# Substitutions in a minibinder against an ACT domain-containing protein

A leucine stands in the middle of a surface loop of the target, an ACT domain-containing protein, and side chains from the strands and loops of a 90-residue minibinder gather around it.

The target sequence is: MPKQLINLMSKGIVMAQTVDEAFSQMSLYSDEVLYVLIKLPANAVMAAAGVVAEWREAFCCLIIDKDEVTLLLPERAFETFAERLPGHLVAKVRYRLITFDIPLDLSMIGFMARVSSALAEANVSILPYAAYTRDHIFVHADAFDAAWTTLQQLQNI

The starting binder sequence is: GLLDFELKGKKTVNIYTEYDGKDYYLNLMLEKDEDGEDYYLLNIYAEDANGRPANEPIEADVEIYGDSDEEVKEKVEAVFKEAMKELAAQ

Folding the sequences together gives this model.
């Protein structure tokens, strides 16, 4: 490797990636954890934030939109804090995490579109969550194997 | 009864039930009225295509009063039965 090229790489100068390159380079990650999706009333912001702050472990998500509070927690966390989340509405469905472990995100267009299209064709519903650096999805626990297989097939294109 | 659940002083209870081949979710939230008396706020949802409570409840914000867990349970079941009758009439 010439020093100038190595130096550019060490400075974090990133060439634009294609979606195909991203899929071939990424790893799929999951944590073997069941997750609960929780709807809370709009006035539950402090309760939800308190639970997240006390739990302190990944993965969790708190969304405060104009209508409601959404909380995504490990099932163990929900069971621990349920009485501190008044008005919680929870389905019987449980979810599994899939992380697209790819650090290249600034110029990426169409990554989640490709994911969503492939999983839709496999009849797998998703909950997409974009973090700052990486994208994540949640799928129904009973659809996890189908989702995982479908995503691995995308990596082989 | 039609519904299997226990209140046991819980502030929030989620009830999952099947009726006529479809799944429903009932949510009870313990509240206080203007006089400080306890009641439960009931919402009933059909299951959506993703296995979750639908966005719009079939029954919204029904106030349930009772002097015992058994009385509250009976009233919740009555509201659910009436909701199922109304769906069947449509």
């Amino acid at each position: 490797m010439p020093k100038q090229l190595i130096n550019l790489m060490s400075k974090g100068i990133v060439m634009a990636q294609t979606v195909d390159e991203a899929f071939s380079q990424m790893s799929l990650y999951s944590d073997e954890v069941l997750y609960v999706l929780i709807k809370l009333p709009a006035n539950a912001v402090m309760a939800a934030a308190g639970v997240v702050a006390e739990w302190r472990e990944a993965f969790c998500c708190l969304i405060i939109d104009k209508d409601e509070v959404t909380l995504l927690l490990p099932e163990r966390a929900f069971e621990t804090f349920a009485e501190r989340l008044p008005g919680h509405l929870v389905a019987k469905v449980r979810y599994r995490l899939i992380t697209f472990d790819i650090p290249l995100d600034l110029s990426m267009i169409g990554f989640m579109a490709r994911v969503s299209s492939a999983l839709a064709e496999a009849n797998v519903s998703i909950l997409p969550y974009a973090a700052y650096t990486r994208d994540h999805i949640f799928v129904h626990a009973d659809a996890f194997d189908a989702a995982w297989t479908t995503l691995q097939q995308l990596q082989n294109i | 009864g039609l519904l299997d659940f226990e209140l046991k002083g819980k502030k929030t209870v989620n009830i999952y039930t099947e009726y006529d081949g479809k799944d429903y979710y009932l949510n009870l939230m313990l509240e206080k009225d203007e006089d400080g008396e306890d009641y439960y706020l009931l919402n009933i949802y059909a299951e959506d295509a993703n296995g979750r409570p639908a966005n719009e409840p079939i029954e919204a914000d029904v106030e349930i009063y009772g002097d015992s867990d058994e009385e509250v349970k009976e009233k919740v079941e009555a509201v659910f039965k009436e909701a199922m009758k109304e769906l069947a009439a449509q």

All structures and effects on binding described here are computed, and none is measured.

The leucine is target Leu89, in the loop running from Pro86 to Val93. In the starting complex, Thr12, Asn14 and Tyr16 of the binder's first strand form hydrogen bonds with the backbone of this loop, while binder Asn27, Tyr45 and Pro53 lie against the leucine. Each mutant is made from the baseline, the best design so far, and is compared with it.

## N50Q

The predicted affinity of N50Q is unaltered. Asn50, in a binder loop, forms a hydrogen bond with target Ser125 and, through its backbone, with target His140. Glutamine offers the same amide on a longer side chain and preserves these bonds, which suggests that the loop can accommodate the extra length. The baseline stays as it is.

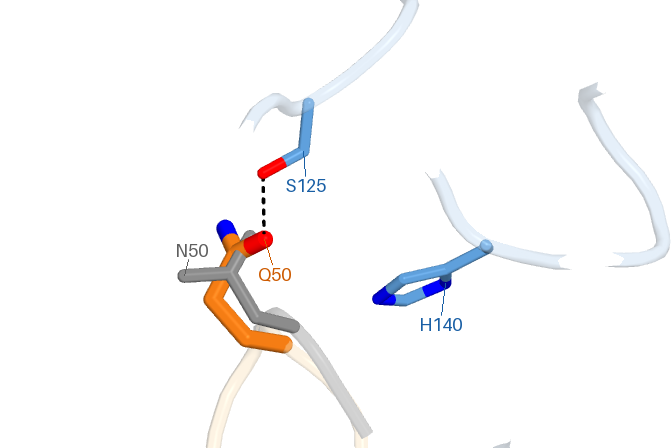
N50Q beside target Ser125 and His140, with the old side chain in gray, the new one in orange and target residues in blue. The close-ups each come from a single predicted structure, whose polar contacts are dashed; a bond that most other predictions lack is treated as absent in the text.

## Y45R

According to the prediction, Y45R makes the binder worse at holding the target. Tyr45, on the binder's third strand, rests against target Leu89. Arginine still reaches the leucine but brings a positive charge close to target Lys39. Repulsion and the loss of the aromatic ring may both contribute, and the tyrosine is retained.

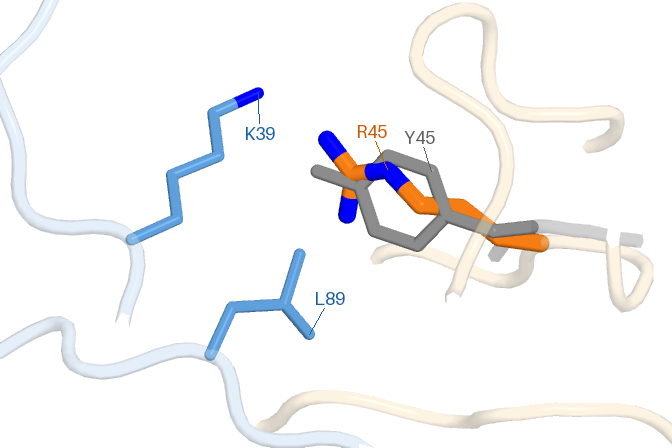
Y45R with target Lys39 and Leu89.

## Y16M

Y16M is predicted to be affinity-reducing. Binder Tyr16 lies along target Val90, Ala91 and Lys92 and hydrogen-bonds to the Val90 backbone. Methionine, which has neither a ring nor a hydroxyl, keeps only the contact with Lys92. The smaller footprint and missing bond probably account for the loss, and the substitution is dropped.

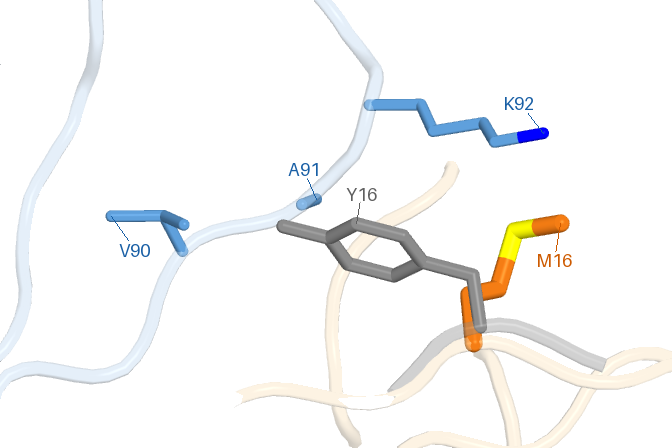
Y16M alongside target Val90, Ala91 and Lys92.

## T12Q

T12Q is a computed loss for binding. Binder Thr12 sits against target Gly87 and His88 and bonds to the Gly87 backbone. Glutamine keeps these contacts and adds a bond to the His88 backbone, while binder Asp23 and Tyr25 newly engage target Lys92.

However, hydrogen bonds disappear between binder Lys11 and target Glu83, binder Asn14 and the His88 backbone, and binder Tyr16 and the Val90 backbone. The longer side chain seems to gain locally while disturbing the fit of the first strand, and Thr12 stays.

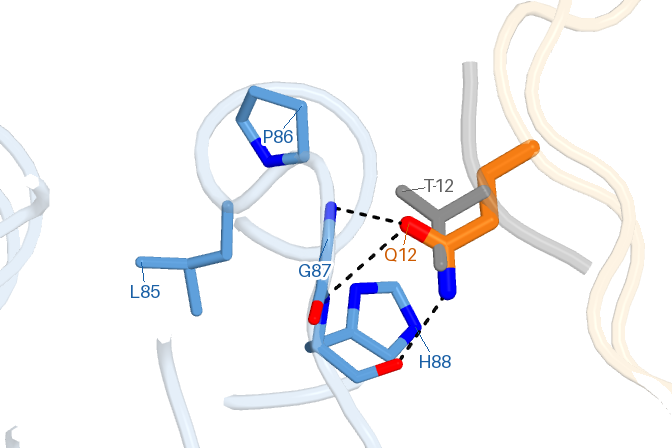
T12Q with target Leu85, Pro86, Gly87 and His88.

## Y25W

Should Y25W be made, recognition of the target is expected to deteriorate sharply. Tyr25, on the binder's second strand, touches target Ala91. With tryptophan, the binder cannot be placed reliably on the target, so no new contacts can be assigned. The larger ring system may be too bulky to fit beside the target loop, and it is not adopted.

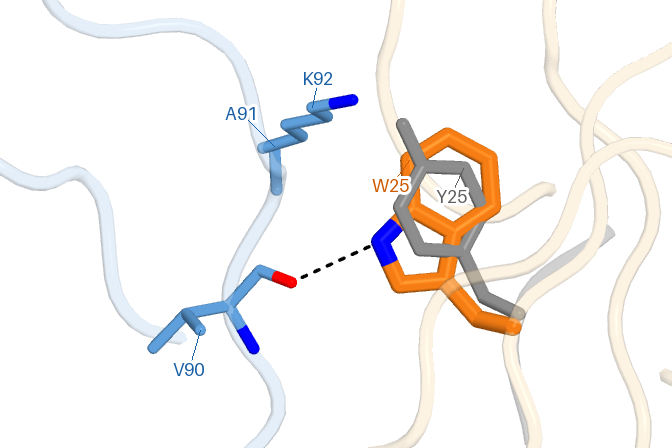
Y25W near target Val90, Ala91 and Lys92.

## Y25F/R52Y

Predicted affinity is compromised in Y25F/R52Y. Binder Phe25 extends its contact from target Ala91 to Leu89 and Val90, while binder loop residue 52 leaves target Leu37 for Val93, Tyr95 and His140. Elsewhere, binder Asn14 loses its bond to the His88 backbone, and binder Tyr16 and Pro53 no longer nestle against Val90 and Leu89, respectively. The new contacts apparently fail to compensate, although neither substitution can be blamed alone. Both are set aside.

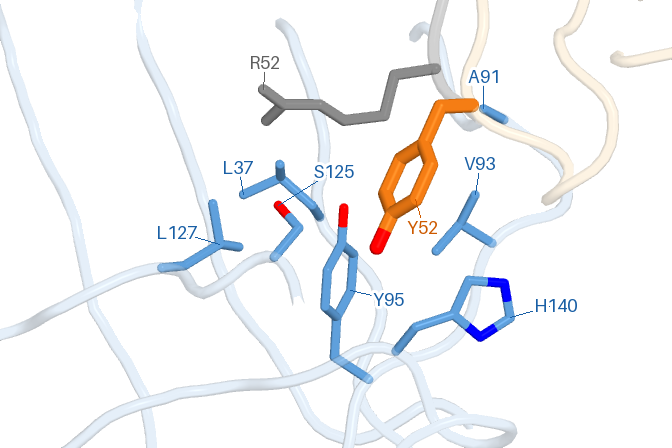
R52Y among target residues including Leu37, Val93, Tyr95 and His140.

## Y45E

In the prediction, Y45E leaves the binder far worse at holding the target. The binder gives up the ring that meets target Leu89, and no dependable bound arrangement emerges. Glutamate might seem a good partner for nearby target Lys39, yet both charges have now fared poorly here. The likelier requirement is a broad, uncharged surface against the leucine, so Tyr45 remains.

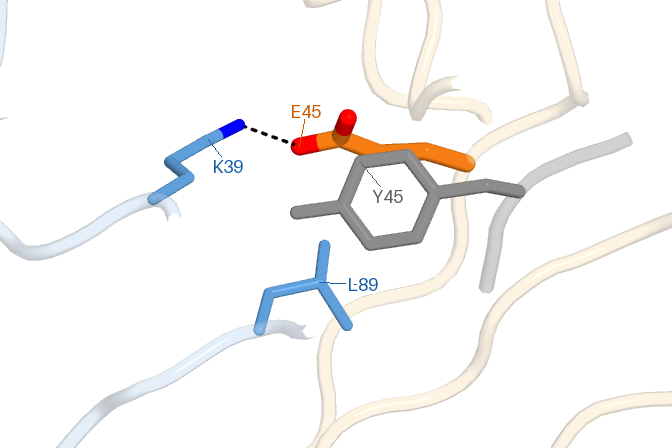
Y45E with target Lys39 and Leu89.

## K10L/T12E

K10L/T12E is modelled as strongly affinity-reducing. In the baseline, binder loop residue Lys10 only grazes target Glu83, whereas Thr12 fits against target Gly87 and His88. The mutant's position on the target is too uncertain for its contacts to be read. A long side chain at binder position 12 may again be unsuitable, but its effect cannot be separated from that of K10L. Neither is kept.

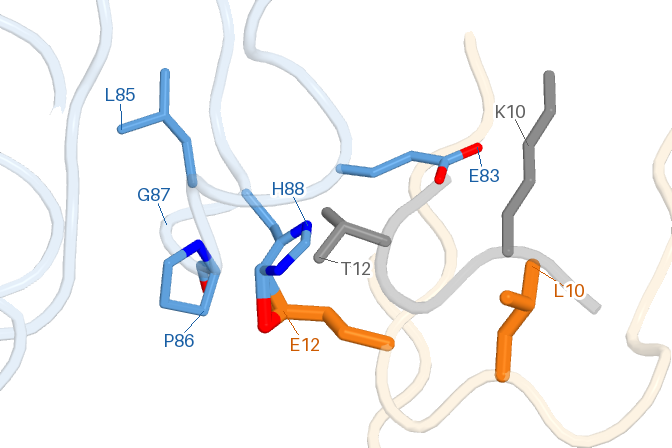
K10L/T12E beside target Glu83 and the stretch from Leu85 to His88.

## N14T

N14T is a predicted loss for binding. Binder Asn14 hydrogen-bonds to the backbone of target His88 and Val90 and to the His88 side chain. Threonine makes only glancing contact with this stretch, probably because its hydroxyl lacks the reach of the amide. Binder Tyr16 also loses its close fit against Val90 and Ala91, and new contacts between binder Tyr25 and target Lys92 do not appear to compensate. The starting design remains the baseline.

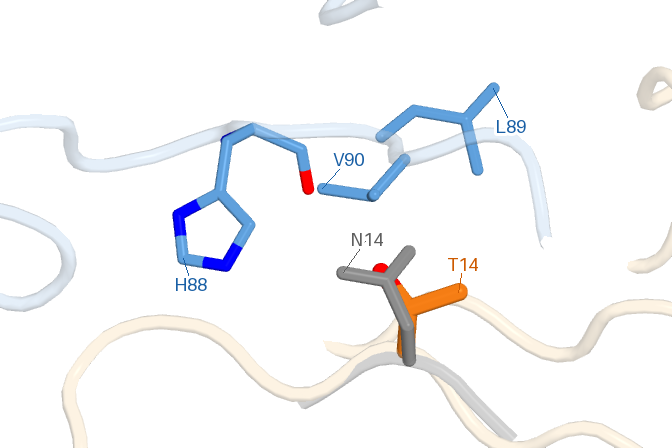
N14T facing target His88, Leu89 and Val90.

## K11N/A54S

With K11N/A54S, recognition of the target is expected to improve. Both positions lie in binder loops. Asn11 keeps the hydrogen bond that the Lys11 backbone makes to target Glu83, adds one to the Glu83 backbone and settles against target Pro86. Residue 54 has no persistent target contact as either alanine or serine. The contacts point toward Asn11, but no mutant isolates it, and the pair is carried forward together as the new baseline.

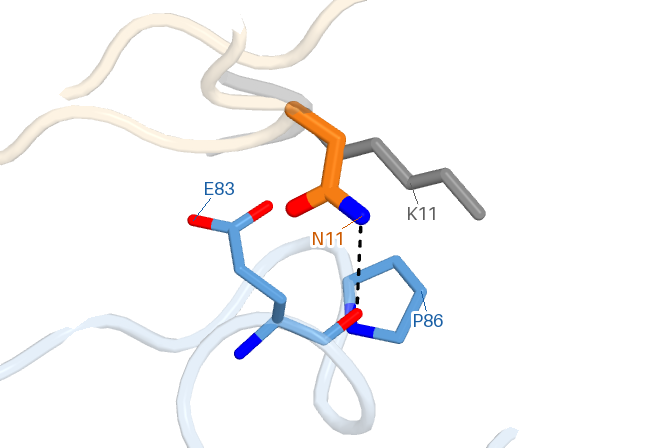
K11N with target Glu83 and Pro86.

## Y16M/R52K

The predicted affinity of Y16M/R52K is severely compromised. Binder Met16 this time stays against target Val90, Ala91 and Lys92, though it again loses the bond to the Val90 backbone. Binder Lys52 touches target Leu37 as the arginine does. The missing bond is consistent with the earlier Y16M result, but the contacts do not explain why this loss is so large. The baseline is unchanged.

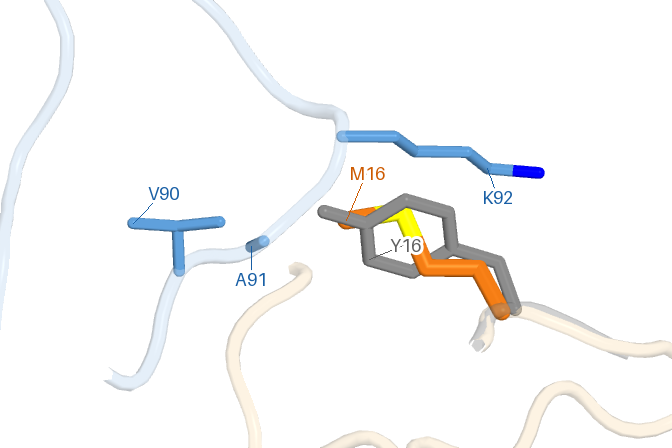
Y16M from the double mutant, with target Val90, Ala91 and Lys92.

## Y25H

According to the prediction, Y25H makes the binder better at holding the target. Where binder Tyr25 touches only target Ala91, histidine lies against Leu89, Val90 and Ala91 and hydrogen-bonds to the Val90 backbone. A compact polar ring plausibly approaches the backbone more easily than tryptophan, and it offers a bond that phenylalanine cannot.

Elsewhere in the binder, Asn11 gains a further bond to target Glu83 and Asn14 closes against Val90, while Arg52 and Pro53 lose contact with target Leu37 and Ala91, respectively. Y25H joins the baseline.

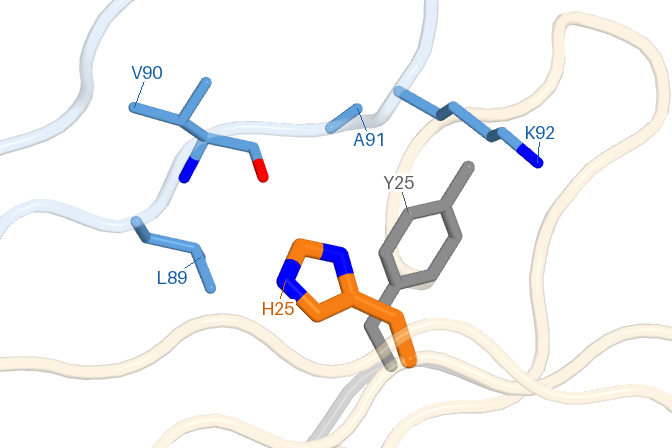
Y25H beside target Leu89, Val90, Ala91 and Lys92.

## T12Y/P53I

T12Y/P53I is computed to be strongly affinity-reducing. It puts a large ring in place of binder Thr12, next to target Gly87 and His88, and removes the binder loop proline that touches target Leu89. No trustworthy complex results. Crowding at position 12 and a loosened loop around position 53 are both possible causes, and this mutant cannot distinguish them. The pair is discarded.

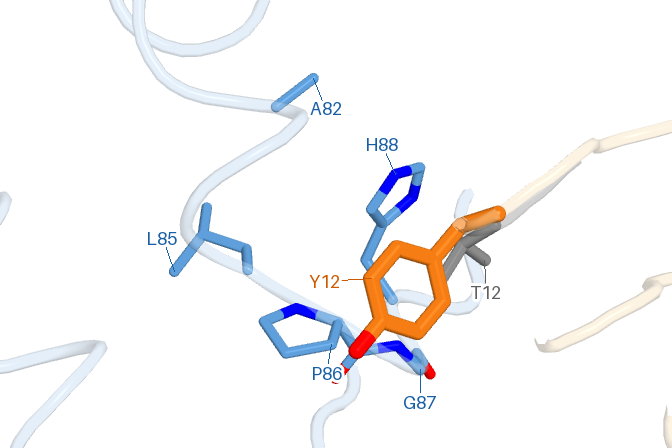
T12Y with target Ala82 and Leu85 to His88, the mutant being superimposed on the baseline's pose.

## N14T with Asn11, His25 and Ser54 in place

On this baseline, N14T is a large predicted loss for binding. Binder Asn14 now rests against target Val90 in addition to its hydrogen bonds with His88 and Val90, and with threonine the binder finds no convincing placement. The substitutions adopted in the meantime evidently do not make the amide dispensable, and Asn14 is retained.

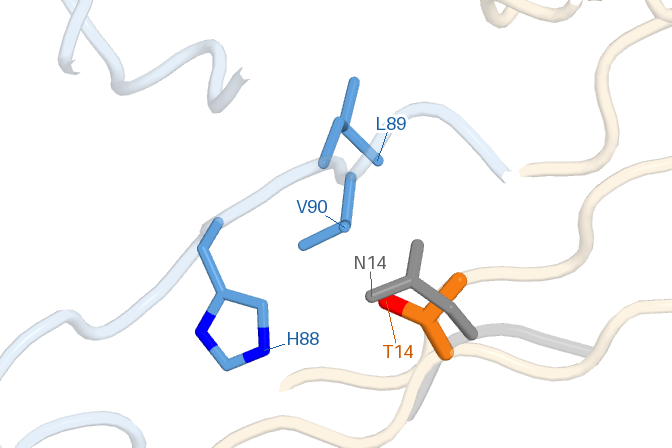
N14T on the updated baseline, with target His88, Leu89 and Val90.

## N27Q

Should N27Q be made, recognition of the target is predicted to improve. Asn27, on the binder's second strand, bonds to the backbone of target His88 and touches Leu89. Glutamine preserves these interactions and also bonds to the backbone of target Gly87. The extra methylene probably gives the amide enough reach to do so without displacing its neighbors. N27Q enters the baseline.

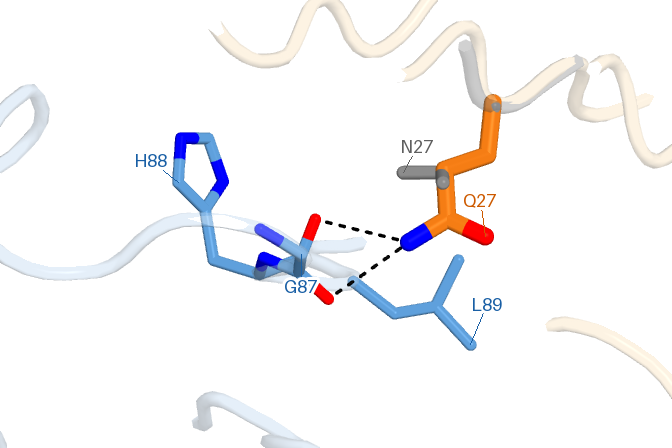
N27Q with target Gly87, His88 and Leu89.

## N50L

Computed affinity is essentially unaltered by N50L. In this baseline, binder Asn50 holds only its backbone hydrogen bond to target His140. Leucine exchanges that bond for nonpolar contact with Ser125 and His140, and binder Tyr16 loses a bond it has acquired to the backbone of target Ala91. The gains and losses seem to cancel, and Asn50 stays.

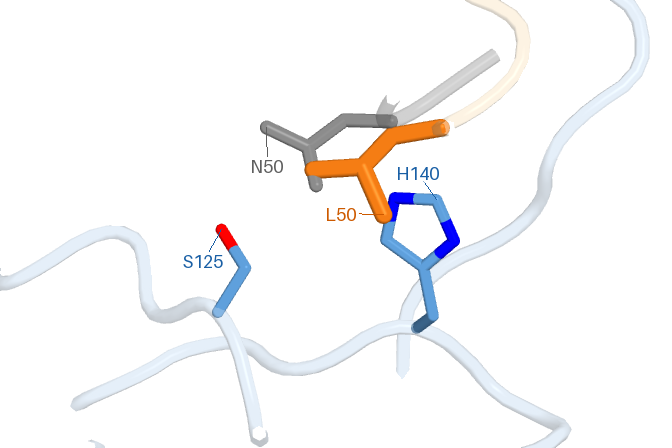
N50L beside target Ser125 and His140.

## Y16V

Y16V is predicted to make the binder worse at holding the target. Binder Tyr16 spans target Val90 to Lys92 and bonds to the backbone of Val90 and Ala91, whereas the short valine touches only Lys92. Binder His25 also loses its contacts with Leu89 and Val90, including its hydrogen bond, which suggests that the tyrosine helps to position it. The substitution is not kept.

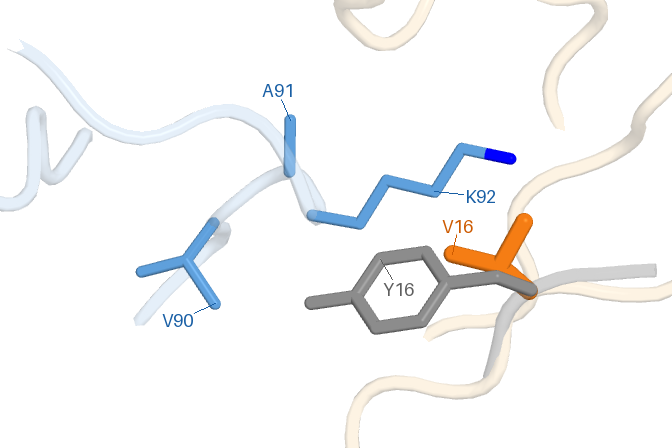
Y16V alongside target Val90, Ala91 and Lys92.

## K11N/Y25H/N27Q/A54S

The best design overall carries K11N/Y25H/N27Q/A54S. It is predicted to bind far better than the starting design, and its interface is modelled with confidence.

Its sequence is: GLLDFELKGKNTVNIYTEYDGKDYHLQLMLEKDEDGEDYYLLNIYAEDANGRPSNEPIEADVEIYGDSDEEVKEKVEAVFKEAMKELAAQ

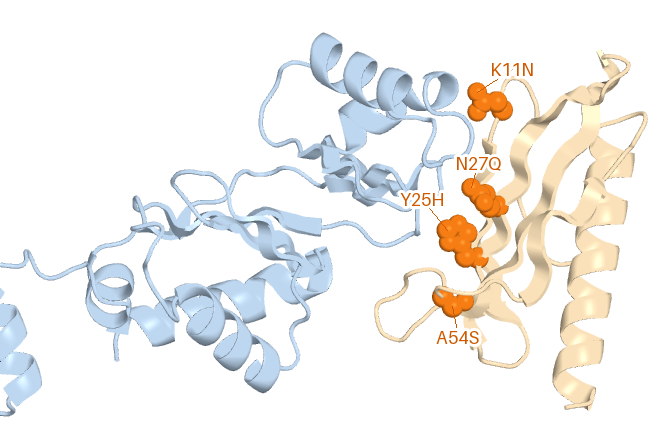
The final complex, with the target in pale blue, the binder in pale orange and the side chains of K11N/Y25H/N27Q/A54S as orange spheres.

The predictions favor a binder that hydrogen-bonds along the target backbone from Gly87 to Ala91 while covering Leu89. On the binder's first strand, this means a small polar threonine at position 12, an asparagine amide at 14 and a tyrosine at 16, which supplies both a broad surface and hydrogen bonding. On the second strand, a compact histidine at 25 and the longer amide of glutamine at 27 engage the same target backbone.

Around this core, the predictions favor an uncharged aromatic residue at binder position 45, against target Leu89. Binder Asn11 appears to suit target Glu83 and Pro86, although its benefit is seen only together with Ser54. Binder position 50 tolerates asparagine, glutamine or leucine, while the individual importance of Lys10, Arg52 and Pro53 remains unresolved.

The binder changes to avoid are a charge at 45, tryptophan at 25, shortening at 14, loss of the tyrosine at 16 and, probably, long or bulky side chains at 12. Added contacts do not by themselves improve predicted binding, and they are most promising when the existing hydrogen bonds to the target loop remain intact.